Side-chain changes in an antibody Fv designed against a Ruminococcus EndoU nuclease domain

The starting design was an antibody Fv whose heavy chain (HC) and light chain (LC) sat across neighbouring loops and helical surface of a bacterial EndoU nuclease domain-containing protein from Ruminococcus. All structures and binding outcomes described here were computed, and none was measured.

Target sequence: MFVEKHRVEELDEPVDVYNFHVEDYHTYFVGESAVWVHNSECKVSTSRRDHILEGEGPNDPGHGPNRGFGNSAFPDTWTDDYAIKAVEDVANSPNSTWRQSTGPGGGRNAPVTIGGPDANAPLTTRNGRPVRFIVEGRNHGLDVRVIVEPGGEGIVTGFPINR

Starting design: VH: QVQLQESGPGLVKPSETLSLTCSVSGASVSSGSGIWIRQPAGKGLEWIGRFENPDYTSYNPSLRSRVTMSVDTSKNQFSLKLTSVTAADTAVYYCARTEGIFDLGYGLAYWGQGTLVTVSS VL: DIQMTQSPATLSASVGDRVSITCRASQSIYNKLAWYQQKPGKAPKLLIYKASNLQSGVPSRFSGSGSGSEFTLTISSLQPDDFAIYYCQQLKTDFLTFGQGTKVEIK

Backbone model:
Amino acid sequence: MFVEKHRVEELDEPVDVYNFHVEDYHTYFVGESAVWVHNSECKVSTSRRDHILEGEGPNDPGHGPNRGFGNSAFPDTWTDDYAIKAVEDVANSPNSTWRQSTGPGGGRNAPVTIGGPDANAPLTTRNGRPVRFIVEGRNHGLDVRVIVEPGGEGIVTGFPINR
Amino acid sequence: QVQLQESGPGLVKPSETLSLTCSVSGASVSSGSGIWIRQPAGKGLEWIGRFENPDYTSYNPSLRSRVTMSVDTSKNQFSLKLTSVTAADTAVYYCARTEGIFDLGYGLAYWGQGTLVTVSS
Amino acid sequence: DIQMTQSPATLSASVGDRVSITCRASQSIYNKLAWYQQKPGKAPKLLIYKASNLQSGVPSRFSGSGSGSEFTLTISSLQPDDFAIYYCQQLKTDFLTFGQGTKVEIK
């Protein structure tokens, strides 16, 4: 059984999978692994927007324009919304590279995939936390790194690299 | 020298679609941010939406469900559609642009002269 | 959403007066503020960008100051050409919000 919006499904009955479409939700589960599926574009949540732009404290400064974080911040000429769009665009791009960062099989030697997470990657760590992926792409002349939890909130943070 | 000129019907019936076009001369439509702004008679300025090439758009949340902007690079124009109009949408409509791309910090340097759109049965 | 509040709503002044208009943002917008002048029947004209920088072609009697959430437009010696409505605008977010305007009238 699943909850339907008008745009969700023409099925005669619910599909017995861990996959369902929810408005503004871009992560689906198939079997034991998360699958990044683009039925609609993934967006940065309100709380994650504040984290990206403003940071969480003195040791986690924000990456927003005009926050003074130098090469780790988006350009001072950009609006905050444009900076967030750049993060979303990299996370949703079919050309971005994905590498598992946490959980079993994660790390520097994890397989690099294009446009989505490795289909064999776990959903959670051994401690039950969502697995994180490093997602990287180029947007408007900047290399951008985005941290994504397919089994969690989706986009966690994002910032420019190699400015 | 950069110039902007609005064009479109001055009278629109309620529930129909308002369509306006901004023609840009002296610069490429792709070389700056394009903006639509409106002003009801005797009232303040309200931004409607913003376009930045290649395909970035952002809309005023109060109008988001009814507004679409588009760009025609071959004609060097950007356009506004506002659906399901009511008398409350009667206003002077302006197009504007920035000096350069990705650089709103310099404000809206160029404005069209404005066009009155009246919504009336 | 960032709200922009101007004061006063109307300001009556004489030629030669020094006048000031304030604009307050509901959160910090750093220096991402522009000032515009609008005369009856005309489009707005950009006066000040980045809070304090004078746009090319604008007379030097206009100046802007402030940062963060409070900003001031000053006309040092009001001229007949300066009777108009003045608007501030924030450019921190895409929602390019304008203040409600300040009318400067001849007294």

Numbering is sequential along each chain rather than by an antibody scheme. Binder residues carry HC or LC, and all others belong to the target.

HC Tyr56, in CDR-H2, rested on helical Tyr82 and Lys85. In CDR-H3, HC Phe102 lay against Trp78, Tyr82 and His140, and HC Leu104 against Thr79. The LC contacts were more polar: LC Tyr30 and LC Lys32 of CDR-L1 reached the loop bearing Asn66 and Arg67, while LC Lys92 and LC Asp94 of CDR-L3 met Thr79, Asp80 and Asp81. Each mutant was compared with the parent sequence, meaning the best design up to that point.

The first mutant had lysine in place of LC Tyr30 and serine in place of LC Phe95. Its predicted affinity was severely compromised, and no reliable bound structure emerged. The tyrosine had lain against Asn66 and Arg67 and hydrogen-bonded to the latter, whereas the phenylalanine had only grazed Asp81. Exchanging a ring for a positive charge beside an arginine was the more obvious liability, although the two changes were not separated.

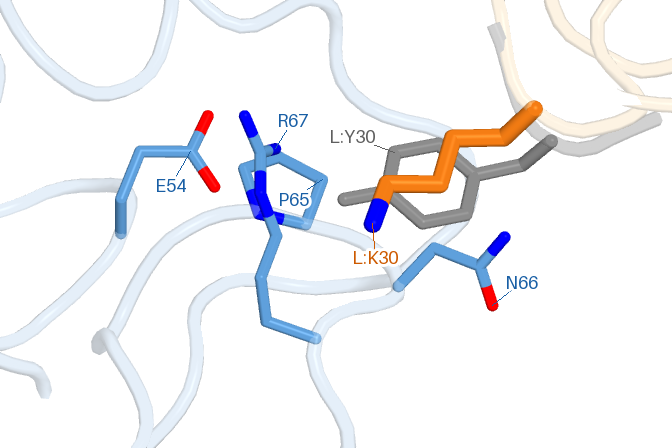
Lysine in place of LC Tyr30 near target Glu54, Asn66 and Arg67, with the old side chain gray, the new one orange and target residues blue. The close-ups each come from a single predicted structure, whose polar contacts are dashed; the text goes by what most predictions agree on, which may be fewer bonds.

For phenylalanine in place of HC Tyr56 with asparagine in place of LC Lys32, the computed verdict was greatly reduced binding. The Fv could not be placed with confidence. Phenylalanine kept the ring that had covered Tyr82 and Lys85 but lacked its hydroxyl. The lysine had hydrogen-bonded to Asn66 and the backbone of Asp76 and Trp78, a span that the shorter asparagine might not have managed.

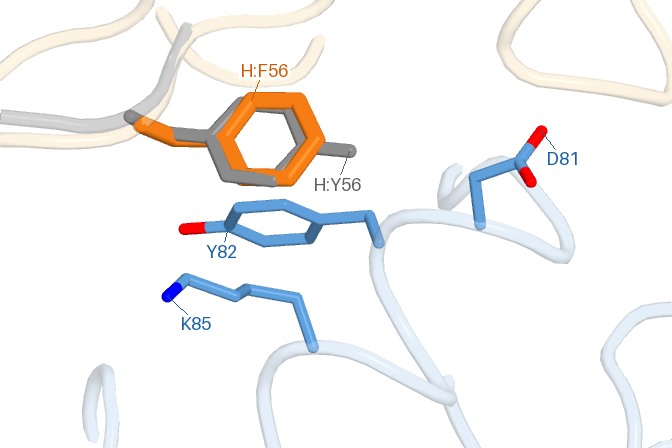
Phenylalanine in place of HC Tyr56, overlaid on the parent pose, with target Asp81, Tyr82 and Lys85.

Given glutamine in place of LC Lys32 and asparagine in place of LC Thr93, the Fv was expected to bind far worse. Its position on the target became uncertain. Glutamine removed the charge of the lysine that had linked the two target loops, but could still donate hydrogen bonds. The threonine had merely brushed Thr79 and Asp81, though its replacement might have disturbed CDR-L3. The contacts did not establish which change was responsible.

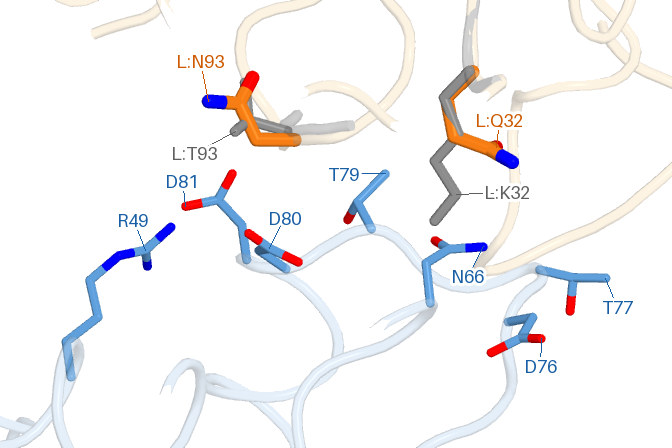
Glutamine and asparagine in place of LC Lys32 and LC Thr93, overlaid on the parent pose, with target Asn66, Asp76, Thr79 and Asp81.

The mutant with leucine in place of LC Lys32 and tyrosine in place of LC Phe95 was a much weaker predicted binder than the parent sequence. No dependable complex was obtained. A leucine side chain cannot hydrogen-bond, so it plausibly suited the amide of Asn66 and the nearby backbone poorly. The tyrosine added a hydroxyl at a position only marginally in touch with Asp81.

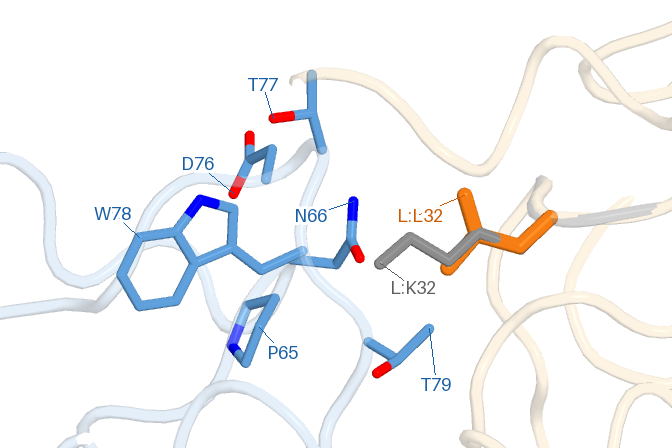
Leucine in place of LC Lys32, overlaid on the parent pose, with target Asn66, Asp76 and Trp78.

Tryptophan in place of HC Tyr56, together with proline in place of HC Leu104, made the Fv a far looser binder in the prediction, with no well-defined pose. The larger indole may have fitted badly against Tyr82 and Lys85. Proline removed the leucine that had rested on Thr79, and its rigid ring and missing backbone NH could also have reshaped CDR-H3.

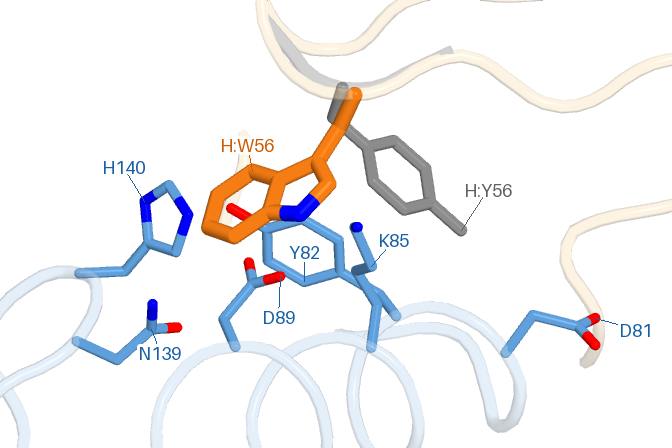
Tryptophan in place of HC Tyr56, overlaid on the parent pose, with target Tyr82, Lys85 and His140.

Serine in place of HC Asp103 and asparagine in place of LC Tyr30 appeared to compromise modelled binding. The drop was less severe than those before it, but the placement was again unreliable. The aspartate had made only glancing contact with Thr77. Asparagine remained polar but lacked the reach and flat face that tyrosine had offered Arg67, which may account for the loss.

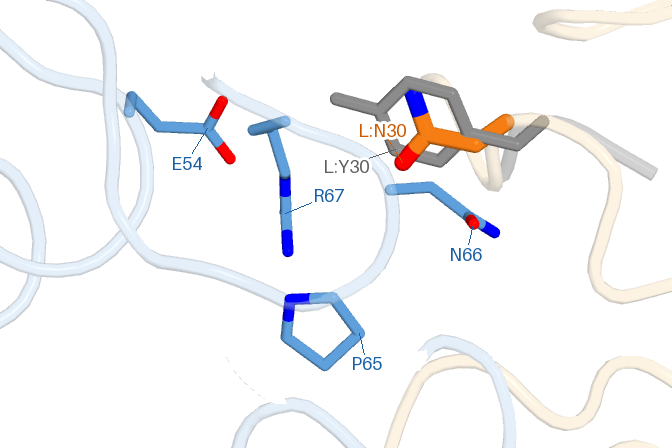
Asparagine in place of LC Tyr30, with target Glu54, Asn66 and Arg67.

With leucine in place of HC Glu52 and glutamine in place of LC Leu91, predicted affinity improved. The glutamate had held no lasting contact with the target, whereas the leucine settled against Tyr82. A nonpolar side chain probably suited that aromatic ring better than a carboxylate did. LC Gln91 just skimmed Thr79, as its predecessor had, so the visible gain lay on the HC, although neither change was tested alone. Both entered the parent sequence.

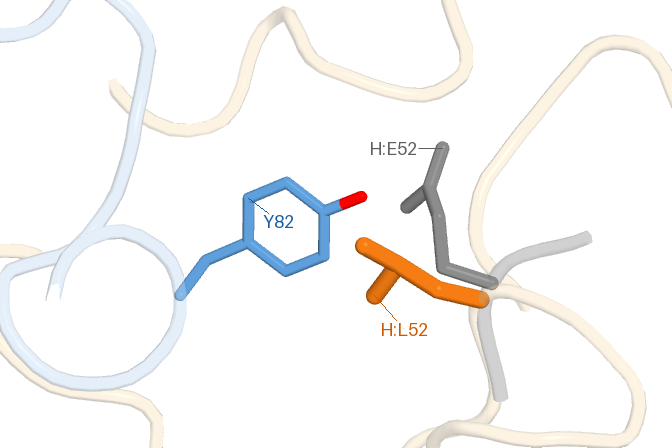
Leucine in place of HC Glu52, with target Tyr82.

The verdict on isoleucine in place of HC Leu104 and leucine in place of LC Lys92 was sharply reduced predicted binding, without a credible docked arrangement. HC Leu104 had leaned on Thr79 and formed a main-chain hydrogen bond with Thr77, which a β-branched residue might have strained. LC Lys92, despite lying near the like charge of Arg67, had made a salt bridge and a main-chain hydrogen bond with Asp80. Leucine could offer that carboxylate no charge partner.

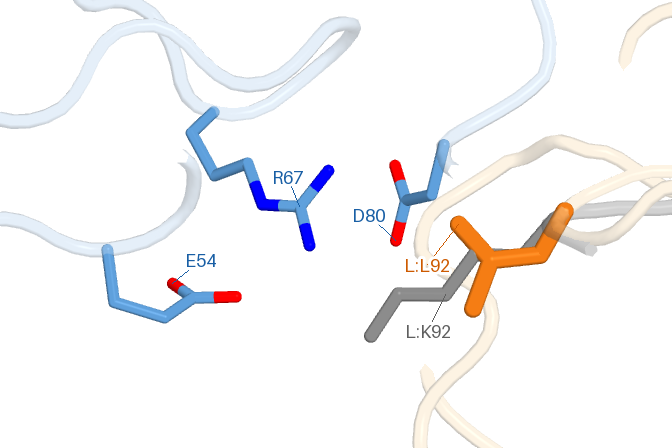
Leucine in place of LC Lys92, with target Glu54, Arg67 and Asp80.

When given glutamine in place of both LC Lys32 and LC Leu96, the Fv was predicted to bind far better. LC Gln32 kept the hydrogen bond and packing with Asn66 but gave up the lysine's bonds to the backbone of Asp76 and Trp78. LC Lys50 of CDR-L2 now bonded to Asn66 and the Asp76 backbone, apparently inheriting part of that role, while LC Tyr30 no longer rested on Asn66. LC Gln96 lightly touched Thr79, where leucine had made no steady contact. Both changes were carried forward. The same glutamine at LC 32 had fared badly alongside LC Asn93 in the earlier parent sequence, so its effect seemed to depend on the surrounding residues.

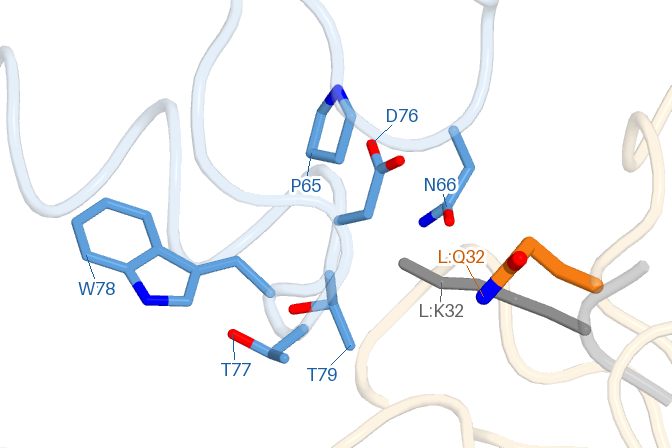
Glutamine in place of LC Lys32, with target Asn66, Asp76 and Trp78.

The Fv bearing tryptophan in place of LC Tyr30 and valine in place of LC Asn31 was computed to be a much weaker binder than the parent sequence. Its binding mode was unresolved. By this stage the tyrosine hydrogen-bonded to Glu54 as well as Arg67, and a bulkier ring without the hydroxyl probably could not serve both. Valine also removed a polar group at the fringe of Asn66.

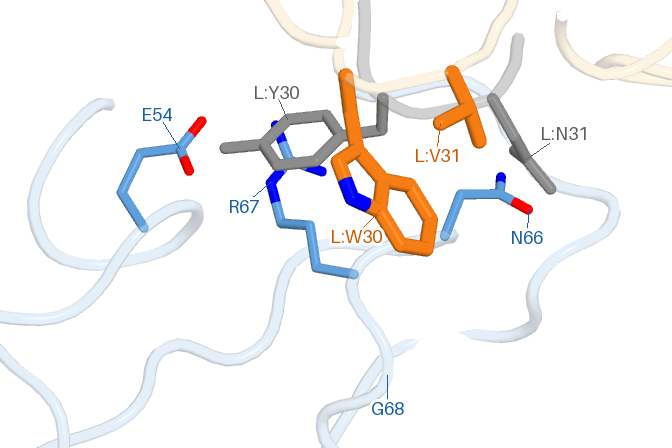
Tryptophan and valine in place of LC Tyr30 and LC Asn31, with target Glu54, Asn66 and Arg67.

Alanine in place of HC Tyr56 and tyrosine in place of LC Asp94 made for a far looser predicted binder that could not be positioned reliably. Alanine stripped away the ring covering Tyr82 and Lys85. The aspartate had hydrogen-bonded to Thr79 and, through its backbone, to Asp81. Tyrosine removed a like charge beside Asp81, but may have been too large to preserve those bonds.

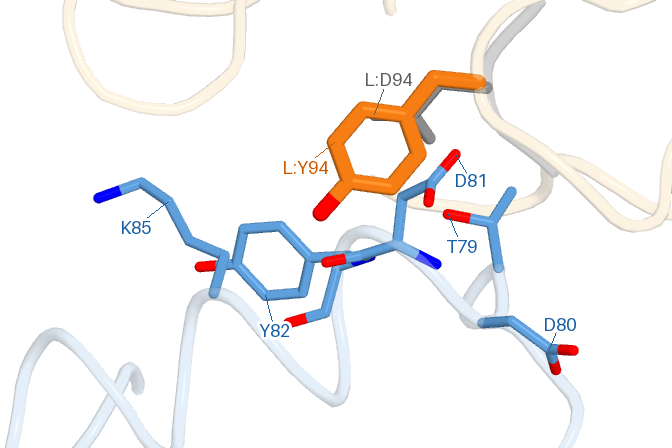
Tyrosine in place of LC Asp94, overlaid on the parent pose, with target Thr79, Asp80 and Asp81.

Phenylalanine in place of HC Leu104 with threonine in place of LC Asn31 appeared neutral for modelled binding. The phenylalanine retained the main-chain bond to Thr77 and spread its packing from Thr79 to Thr77, Trp78 and Tyr82. The threonine lost the asparagine's faint contact with Asn66. Broader contact thus brought no net predicted gain, and the parent sequence was retained.

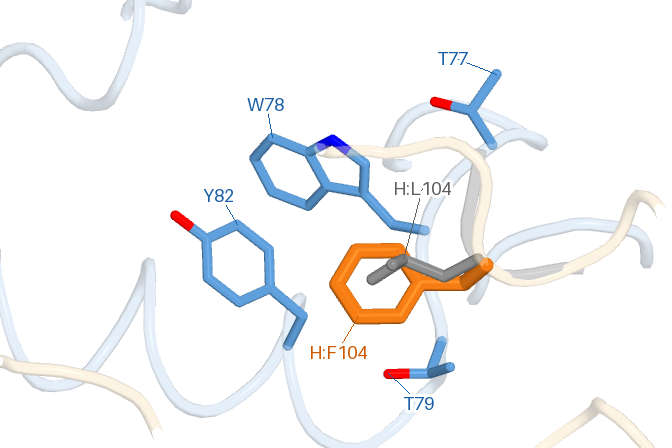
Phenylalanine in place of HC Leu104, with target Thr77, Trp78, Thr79 and Tyr82.

For histidine in place of HC Asn53 and lysine in place of LC Tyr30, computed affinity was heavily compromised, and no trustworthy pose resulted. The asparagine had been only at the edge of His140. Lysine might in principle have paired with Glu54, but it again removed the ring and set a positive charge by Arg67. Its poor showing with two different partner changes pointed toward a preference for tyrosine here.

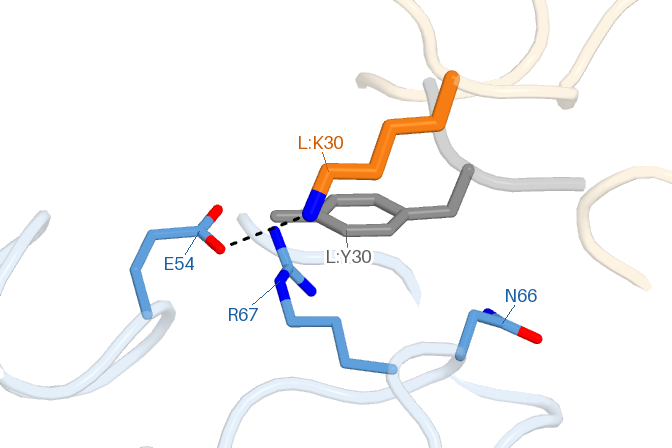
Lysine in place of LC Tyr30, with target Glu54, Asn66 and Arg67.

The computed verdict on lysine in place of LC Asn31 and serine in place of LC Gln91 was reduced binding. The lysine did not keep the slight contact with Asn66, and the serine grazed Thr79 much as glutamine had. Farther away, HC Gly105 gained a main-chain bond to Thr77 while HC Phe102 lost its packing against Trp78. These mixed shifts did not clearly explain the decline.

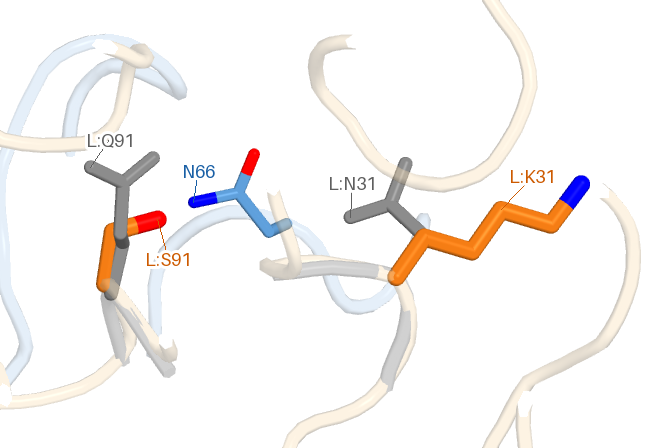
Serine and lysine in place of LC Gln91 and LC Asn31, with target Asn66.

With leucine in place of both HC Phe102 and HC Tyr106, the Fv was expected to bind better. HC Leu102 still lay against Trp78, Tyr82 and His140, though the phenylalanine's backbone bond to Thr77 was gone. HC Leu106 rested on Thr77 as the tyrosine had, and HC Gly105 gained a main-chain bond to that residue. The smaller side chains may have let CDR-H3 seat more comfortably, but the new bond alone was an insufficient explanation, having also appeared in the preceding mutant. Both leucines joined the parent sequence.

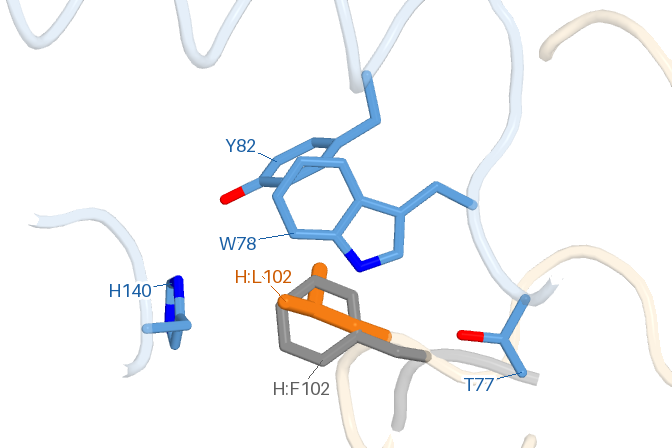
Leucine in place of HC Phe102, with target Thr77, Trp78, Tyr82 and His140.

The mutant carrying phenylalanine in place of HC Tyr56 and isoleucine in place of LC Lys92 was a far weaker predicted binder than the parent sequence. Its orientation on the target was indeterminate. The tyrosine now hydrogen-bonded to the backbone of Tyr82, presumably through the hydroxyl that phenylalanine lacks. The lysine no longer showed its salt bridge but still packed against Asp80 and shared a main-chain bond with it, an acidic setting probably ill suited to isoleucine.

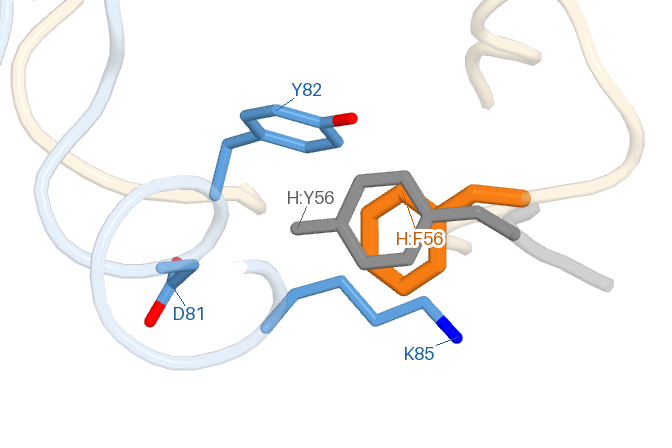
Phenylalanine in place of HC Tyr56, overlaid on the parent pose, with target Asp81, Tyr82 and Lys85.

The best design overall combined leucine at HC 52, 102 and 106 with glutamine at LC 32, 91 and 96. It was predicted to bind far better than the starting design, through a confidently modelled interface.

Final design: VH: QVQLQESGPGLVKPSETLSLTCSVSGASVSSGSGIWIRQPAGKGLEWIGRFLNPDYTSYNPSLRSRVTMSVDTSKNQFSLKLTSVTAADTAVYYCARTEGILDLGLGLAYWGQGTLVTVSS VL: DIQMTQSPATLSASVGDRVSITCRASQSIYNQLAWYQQKPGKAPKLLIYKASNLQSGVPSRFSGSGSGSEFTLTISSLQPDDFAIYYCQQQKTDFQTFGQGTKVEIK

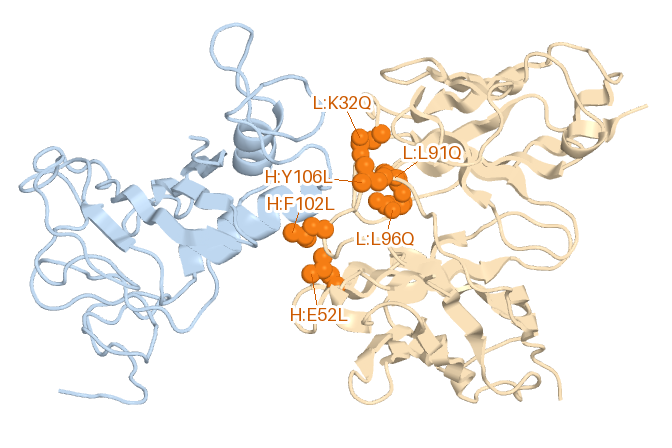
The whole final complex, with the target pale blue, the binder pale orange and side chains that differ from the start as orange spheres.

Because changes always came in pairs, preferences at single positions remain inferences. On the HC, the predictions favored leucines at 52, 102 and 106 against the surface formed by Thr77, Trp78, Tyr82 and His140, with leucine or phenylalanine at 104 and main-chain bonds from CDR-H3 to Thr77. They also favored tyrosine at HC 56, over Tyr82 and Lys85. On the LC, they favored polar partners: LC Tyr30 for Glu54 and Arg67, LC Gln32 and LC Lys50 for Asn66, LC Lys92 for Asp80, and LC Asp94 for Thr79 and Asp81, with glutamines at LC 91 and 96. They disfavored mutants that replaced either interface tyrosine, even with another aromatic residue, that put proline or isoleucine at HC 104, or that placed hydrophobic side chains at LC 32, 92 or 94.